Design review of a minibinder against a Bacteroidota TIR domain protein

The target was the CD-NTase-associated protein 12/Pycsar effector protein TIR domain-containing protein from Bacteroidota.

Target sequence: MHTLLLYIQVRKSPMEVRYQNPLHQIIHQEGWSANFVTYDIDNYSESLILNQLKVAISNATEIFVLIDAEPAPNLGGVGNIVSILADKSSKVRIRLEGGHTILEKYMSVFSYQKSVVNTHEMQKIETILDKIYPK

Starting binder sequence: DEEAVRSLIRRAVLLAADPDVLEDIARQGALDLPSAASSGWVVRIQVEKTADGRFRINLEVFQPPRR

Predicted starting complex, target first:
Amino acid sequence: MHTLLLYIQVRKSPMEVRYQNPLHQIIHQEGWSANFVTYDIDNYSESLILNQLKVAISNATEIFVLIDAEPAPNLGGVGNIVSILADKSSKVRIRLEGGHTILEKYMSVFSYQKSVVNTHEMQKIETILDKIYPK
Amino acid sequence: DEEAVRSLIRRAVLLAADPDVLEDIARQGALDLPSAASSGWVVRIQVEKTADGRFRINLEVFQPPRR
């Protein structure tokens, strides 16, 4: 039984994909429970990585997703991942930073809400992210 | 369950009505919408952009084998 922390980047090019995973850094610096598993993908991730993530999504008790998106020519496999997350909406909380027109269209058609799941751990993560992504 | 498949088809139709979404799906070839009801049903949206700039869209409903 574990919580999946999923970081998704949507960038204009592979060279702009950032190496640092803020969710991993939060867990590491805060010394939190070993019940967290972190994954990161981007719109250039290969199918092998995406297939591994699909298994992790299936196995997770709860899922927190941070999407950091900017306008980009395509979503790669991210659209498929968002569709899968909608199927699990009862255990998924999504935070979207920035924006991407097509990604937002996928999210608006899927009937989950980005705030459906809200654990104490997720609330603490949100508080730290508010400092990283002010507005 | 029939209601779960009907809900998936409704979502697929909404996505297929948007040309920007069709452009993205065409780039991938297809988008699979798994059932929210865990029935194992999938609706696959297949999109091909033809040479004249139109979209050829196919919706396929299936249950993938065991898993």

All structures here were modelled, and every binding outcome is a prediction drawn from those models rather than a measurement.

The first step was L33→V + A36→P, and the complex with this binder was predicted to be tighter than with the starting design. The start had no reliable placement on the target, whereas the variant settled with V33, on the binder's first strand, against target F110. P36, in the loop beyond, made no consistent contact. Valine favors strands and proline restricts the backbone, so either might have steadied this segment, but their effects were not separated. Both were carried forward into the running best.

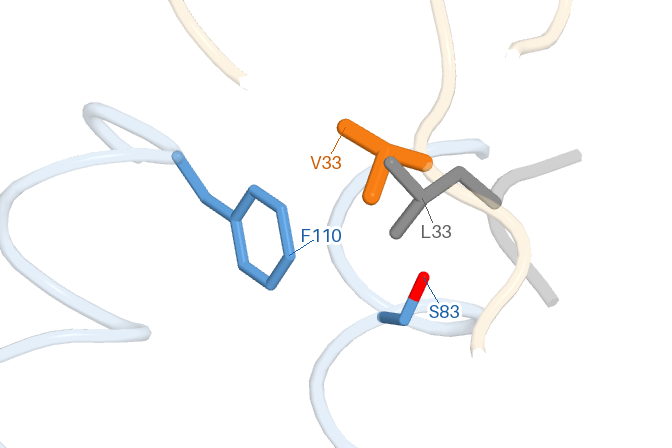
Binder L33→V near target S83 and F110, with the old side chain in gray, the new one in orange and the target's residues in blue. Throughout, dashed lines are the polar contacts of just the one model drawn; the text follows the consensus of the predictions, so the two can differ.

Grafting I25→L + V33→T onto the running best greatly loosened its predicted grip. I25, in the binder's second helix, had only grazed target Y106, while V33 had rested on target F110. The variant could no longer be placed with confidence. Threonine has nearly the shape of valine but would bring a hydroxyl to a nonpolar contact, a plausible cost, though the change at 25 could equally have been responsible. Neither was kept.

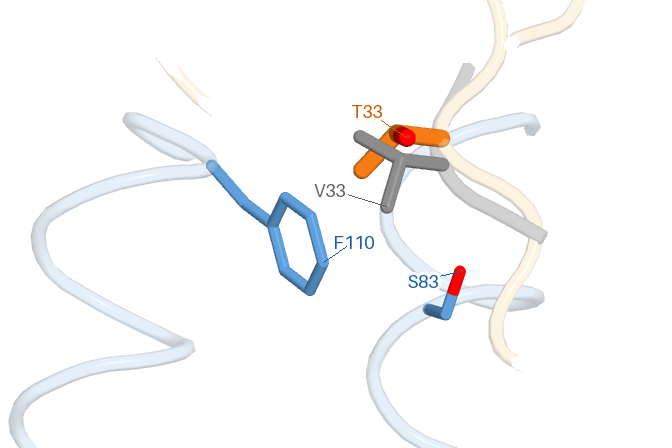
Binder V33→T, superimposed on the earlier design's pose, with target S83 and F110.

With L15→Y + D20→V, predicted binding went sharply down. L15, in the first helix, had lain against target Y106 and V109, and D20, in the second, against target I102. The model found no dependable arrangement for the variant. Tyrosine may have been too bulky for the leucine's place, and valine is a poorer fit than aspartate for the start of a helix. The pair was dropped with the cause unresolved.

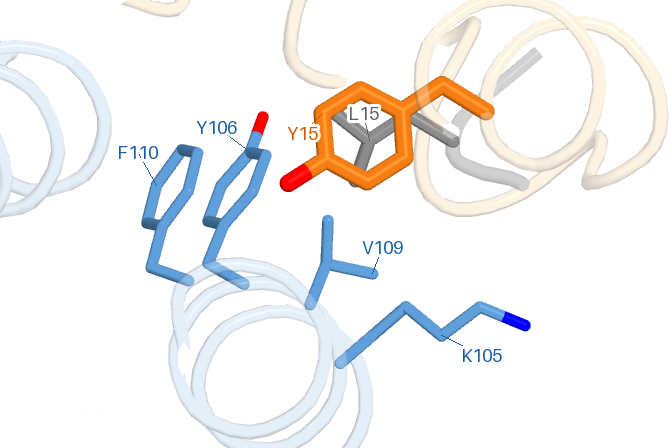
Binder L15→Y, overlaid on the earlier pose, beside target K105, Y106, V109 and F110.

The modelled interaction between the target and the D20→F + D24→Y variant suffered badly. Binder D24, in the second helix, had hydrogen bonded to target Y106 and the backbone of target L75, while nestling among those residues and target I102, which D20 also touched. With both aspartates turned into aromatics, no credible binding mode remained. A tyrosine would probably struggle to reproduce the short reach and bonding geometry of D24, whatever the phenylalanine contributed. The running best stood.

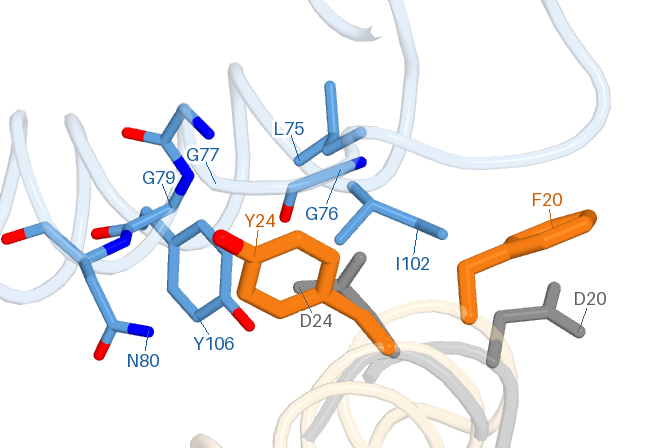
Binder D24→Y and D20→F, set on the earlier pose, with target L75 through N80, I102 and Y106.

Next came D24→Y + R27→N, which was predicted to worsen binding greatly. Besides replacing D24, it shortened R27, a turn further along the helix, which had hydrogen bonded to the backbone of target P73 and leaned on target N74. The binder's position again became uncertain. Both designs with tyrosine at 24 had fared this way, which cast suspicion on it, but asparagine may also have been too short to reach the target loop. Both mutations were discarded.

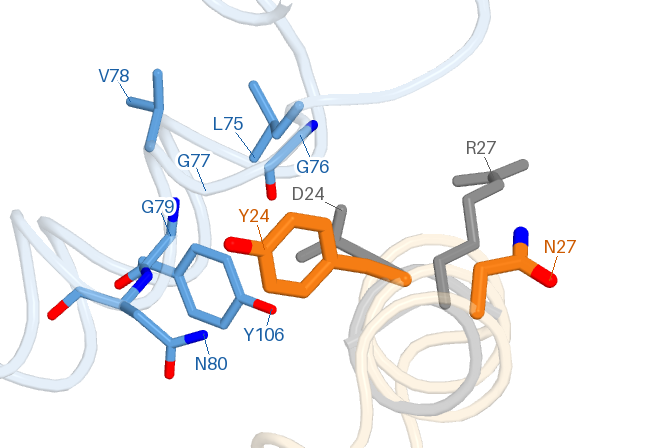
Binder D24→Y and R27→N, placed on the earlier pose, with target L75 through N80 and Y106.

When V21→F + L31→V was tried, binding dropped steeply, per the model. V21, in the second helix, had sat against target K105 and Y106, and L31, on the first strand, against target N80 and Y106. The variant had no trustworthy docked position. One mutation added bulk and the other removed reach, so crowding or a gap around the target's tyrosine could each explain the result. Neither was retained.

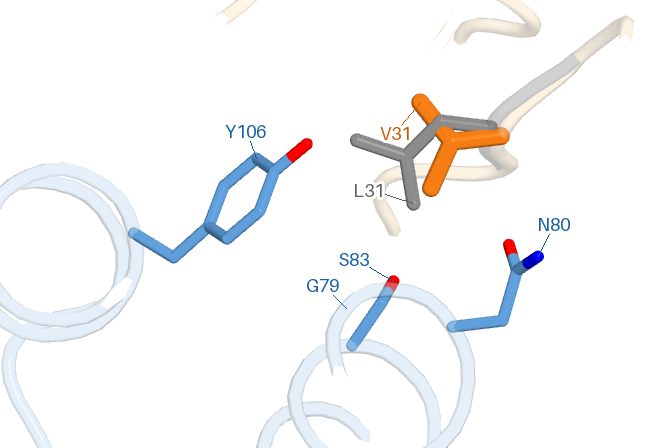
Binder L31→V, mapped onto the earlier pose, near target G79, N80, S83 and Y106.

The complex with the binder bearing R27→H alone was likely to be far looser than with the running best. The arginine had reached the backbone of target P73 and lain along target N74, and with histidine the model could not settle on a placement. This suggested that a long hydrogen bond donor helped hold the second helix to that loop, a job for which histidine is shorter and less flexible. R27 stayed.

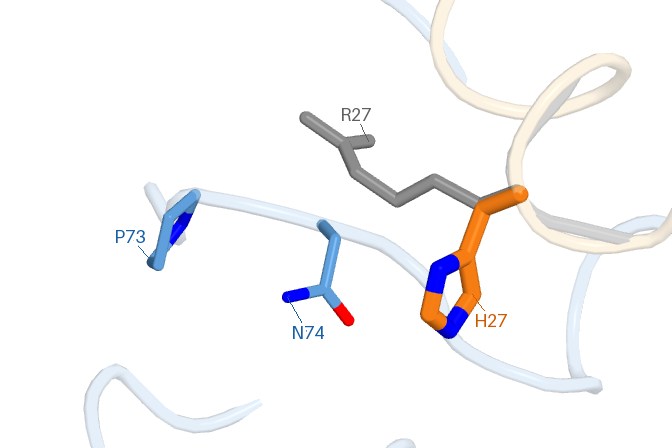
Binder R27→H, superimposed on the earlier pose, with target P73 and N74.

Grafting S39→G onto the running best greatly improved its predicted grip. Neither serine nor glycine at this loop position made a lasting contact with the target, so direct contacts did not explain the gain. Elsewhere, binder L31 and P34 came against target F110 as binder R11 left it, and binder V21 traded target K105 for I102. Glycine tolerates backbone angles that other residues do not, and it may have let the loop relax and the neighboring strand seat better. G39 was carried forward.

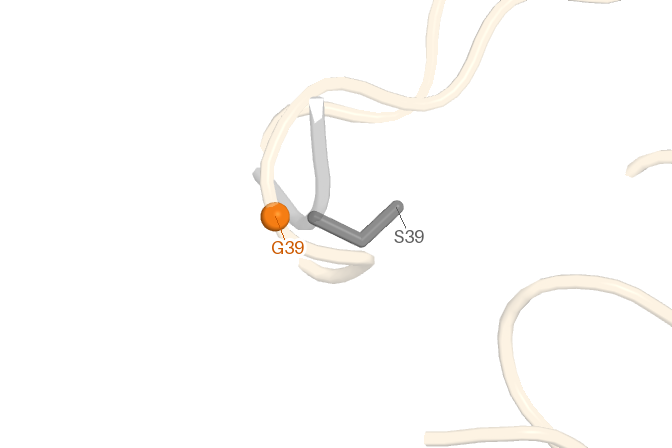
Binder S39→G, with no target residue near enough to be drawn.

With L15→G + A37→S, predicted binding fell a long way. Binder L15 had been covering target K105, Y106 and V109, while A37, in a loop, had no regular partner on the target. No convincing complex emerged for the variant. Glycine removes the whole nonpolar side chain and tends to destabilize a helix, which made it the likelier culprit, although the serine was not tested separately. The running best was unchanged.

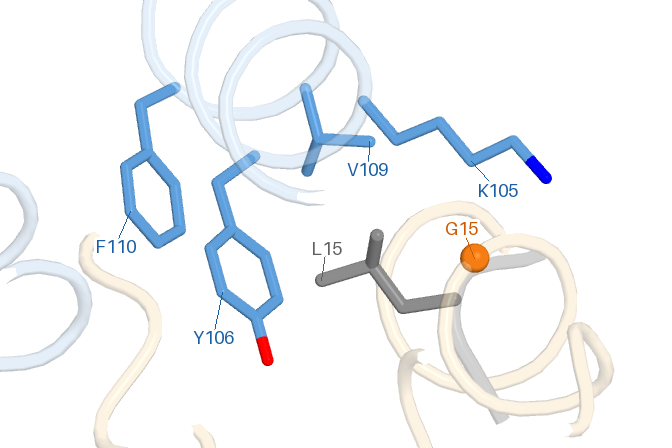
Binder L15→G, overlaid on the earlier pose, with target K105, Y106, V109 and F110.

The computed interaction between the target and the L14→W + P64→R variant benefited. Neither original residue had engaged the target consistently. W14, in the first helix, now lay against target K105 and V109, and R64, in the loop near the C terminus, formed a salt bridge with target D87. Binder P36 lost a contact it had by then acquired with D87. A broad indole suits a valine and the aliphatic stem of a lysine, and arginine complements an exposed aspartate, so either or both could have helped. Both joined the running best.

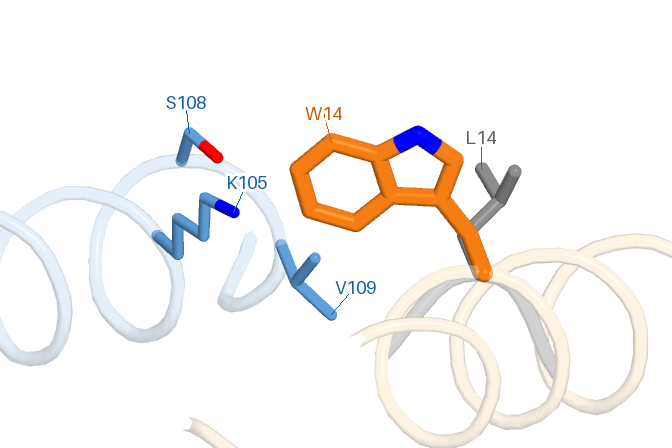
Binder L14→W beside target K105, S108 and V109.

The next step was I25→L by itself, which was expected to worsen binding greatly. Leucine made fuller contact with target Y106 than the isoleucine had, but binder Q28, a turn along the same helix, no longer rested against target G76. The branching of isoleucine may have mattered for how that helix sat. This mutation might also have accounted for the earlier loss with I25→L + V33→T, leaving the threonine's effect unknown. I25 was retained.

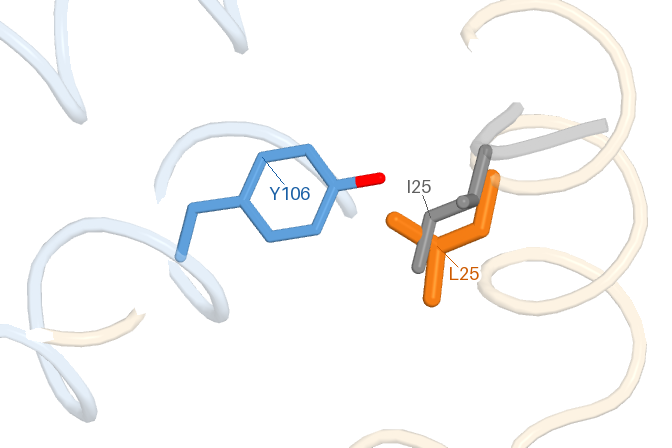
Binder I25→L next to target Y106.

When D20→E was tried, binding held about steady, per the model. Glutamate touched target I102 just as aspartate had. The position apparently had room for an extra methylene with the same charge, but gained nothing from it, and the running best kept D20.

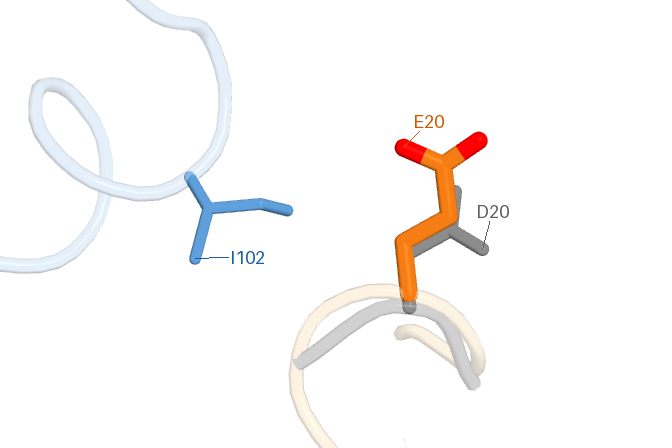
Binder D20→E next to target I102.

The complex with the binder bearing R27→H + P34→L was likely to be looser than with the running best. H27 still touched target N74 but lacked the arginine's hydrogen bonds to it and to the backbone of target P73. On the first strand, P34 had met target A86, D87 and F110, whereas L34 met target I84 and D87 and made a backbone hydrogen bond to target S83.

Nearby residues shifted too. Binder Q28 reached target G77, L31 reached target G79, and the backbone of A30 bonded to target N80. However, binder D24 lost its close fit against target Y106, Q28 its hydrogen bond to target G76, and L31 its contact with target F110. The new contacts seemingly did not repay the loosening around the target's aromatics and loop. Unlike the earlier H27 design, this one kept a defined position, but it was not adopted.

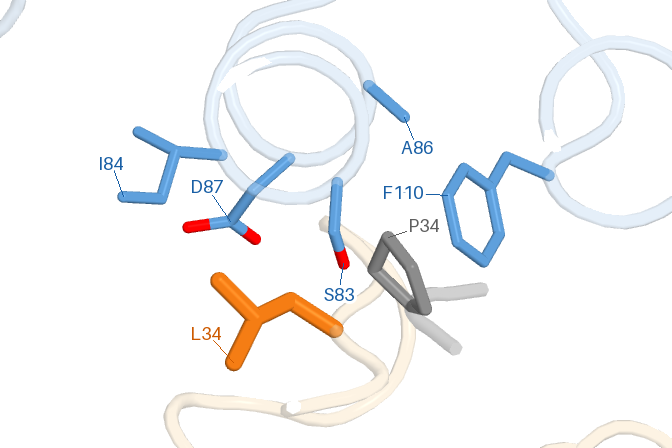
Binder P34→L with target S83, I84, A86, D87 and F110.

Grafting D20→E + Q28→E onto the running best loosened its predicted grip. E20 only brushed target I102. E28 stayed against target G76 but lost the glutamine's hydrogen bond to that residue's backbone. Since D20→E alone had been neutral, the change at 28 was the probable cause, perhaps because a carboxylate cannot donate a hydrogen bond as an amide can. The pair was set aside.

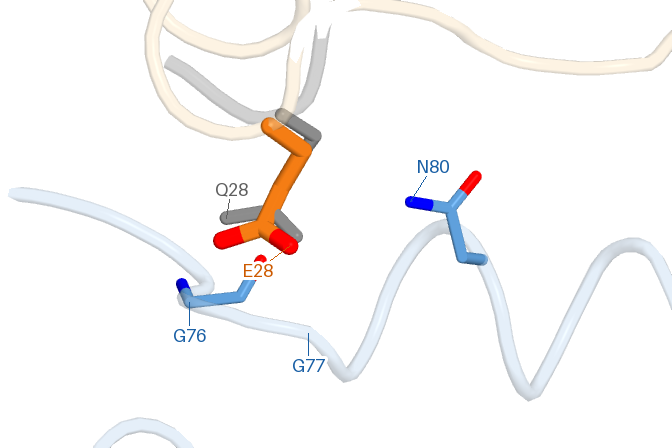
Binder Q28→E near target G76, G77 and N80.

With A30→S + P34→L, predicted binding went far down. On the first strand, A30 had been in marginal contact with target N80, and P34 had fitted against target A86, D87 and F110. The variant's placement was too uncertain to read contacts from. Both designs with leucine at 34 had lost ground, consistent with a preference for the compact proline ring, though each carried a second mutation. Neither change was kept.

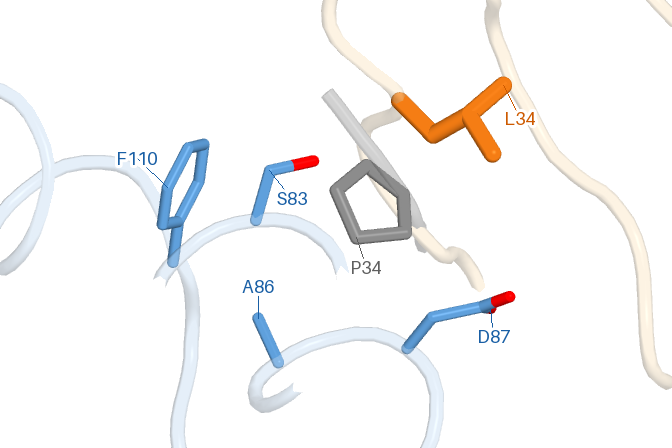
Binder P34→L, set on the earlier pose, with target S83, A86, D87 and F110.

The modelled interaction between the target and the I25→L + L31→A variant suffered heavily. I25 had skimmed target Y106, and L31 had spanned target N80, Y106 and F110. The variant had no well-defined position on the target. Alanine would probably leave a hollow between those aromatics, but I25→L was already very costly alone, so the alanine's share could not be established. The running best stood.

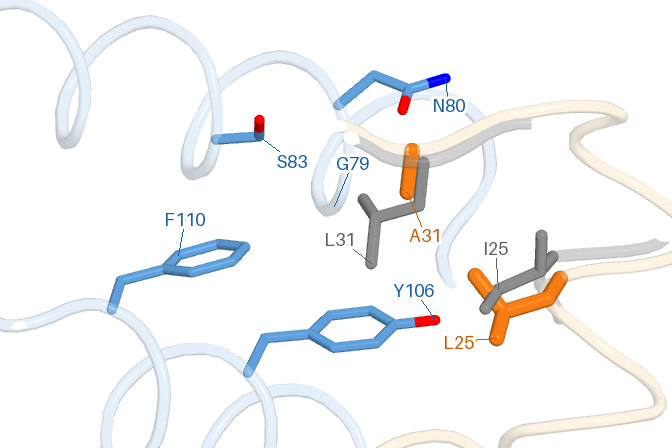
Binder L31→A and I25→L, placed on the earlier pose, with target G79, N80, S83, Y106 and F110.

Then came I25→M + R64→K, which was predicted to worsen binding greatly. M25 touched target Y106 as lightly as isoleucine had. K64 preserved the salt bridge with target D87, though without the arginine's snug contact. Binder Q28 left target G76 altogether and bonded to the backbone of target N80, while binder L31 lost its contact with N80. These shifts lay close to position 25, hinting that the methionine had disturbed the helix and adjoining strand, but this step could not distinguish the two mutations. Both were dropped.

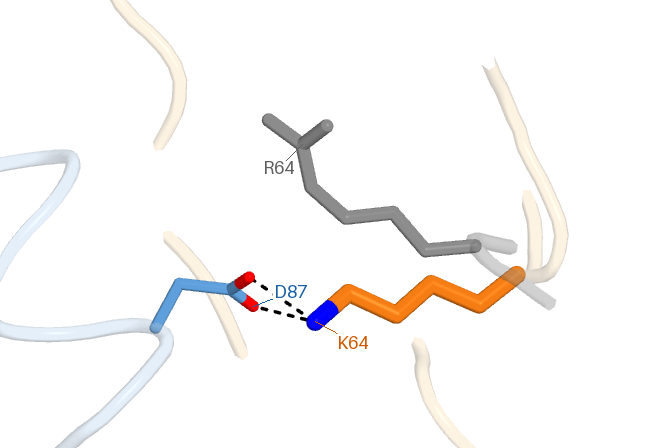
Binder R64→K facing target D87.

When I25→M was tried alone, binding dropped sharply, per the model. Methionine lay more fully against target Y106, yet binder Q28 again lost its fit against target G76, and binder L31 came away from target N80. The methionine was thus sufficient for a large predicted loss, and the previous step could not be held against lysine at 64. As with leucine, the likely explanation was that isoleucine positioned its neighbors better. It was not carried forward.

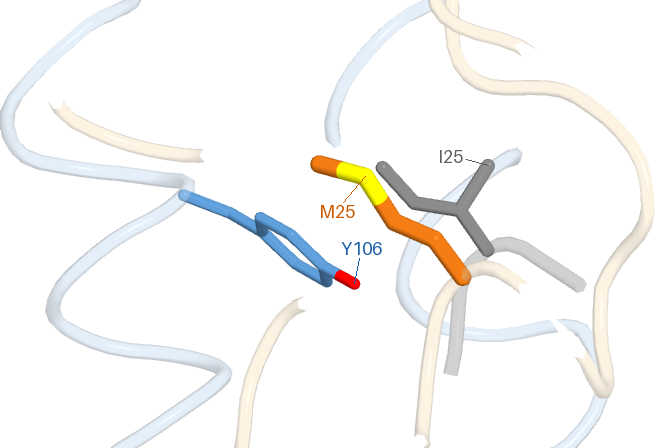
Binder I25→M next to target Y106.

The best design overall was the one reached at the tenth step, carrying L14→W + L33→V + A36→P + S39→G + P64→R. It had a confidently modelled interface and was predicted to bind far better than the start.

Final binder sequence: DEEAVRSLIRRAVWLAADPDVLEDIARQGALDVPSPASGGWVVRIQVEKTADGRFRINLEVFQRPRR

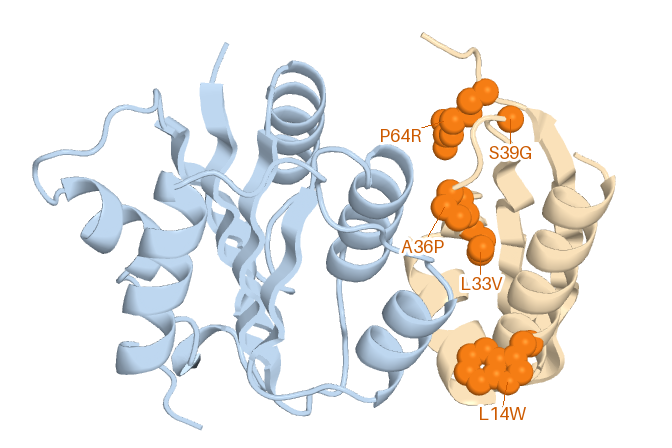
The whole final complex, with the target in pale blue, the binder in pale orange and the side chains that differ from the start as orange spheres.

The predictions favored a binder that covered the target's I102, K105, Y106, V109 and F110 with well-fitted nonpolar side chains. In the best design these were W14 and L15 on the first helix, V21 on the second, and L31, V33 and P34 on the strand. Designs that enlarged or removed the side chain at 15, enlarged 21, shortened 31 or replaced P34 all scored worse in the model, although always with another mutation present.

Around that patch, the predictions favored polar groups of the right reach. These were a short acid at binder 24 for target Y106, arginine at 27 for target P73 and N74, and a donor amide at 28 for the backbone of target G76. A positive residue at 64 met target D87, with arginine and lysine both able to form the salt bridge. Binder R11 bonding to target V109 and S111, D18 pairing with target K105, and the backbone of D32 bonding to target S83 completed the rim but were never varied. Position 20 accepted either acid.

The predictions also favored glycine at 39 and isoleucine at 25, despite their having little or no contact with the target. They argued against leucine or methionine at 25, histidine at 27, and probably tyrosine at 24 and glutamate at 28. Closer contact with target Y106 was no advantage in these models when it came at the expense of the neighboring contacts.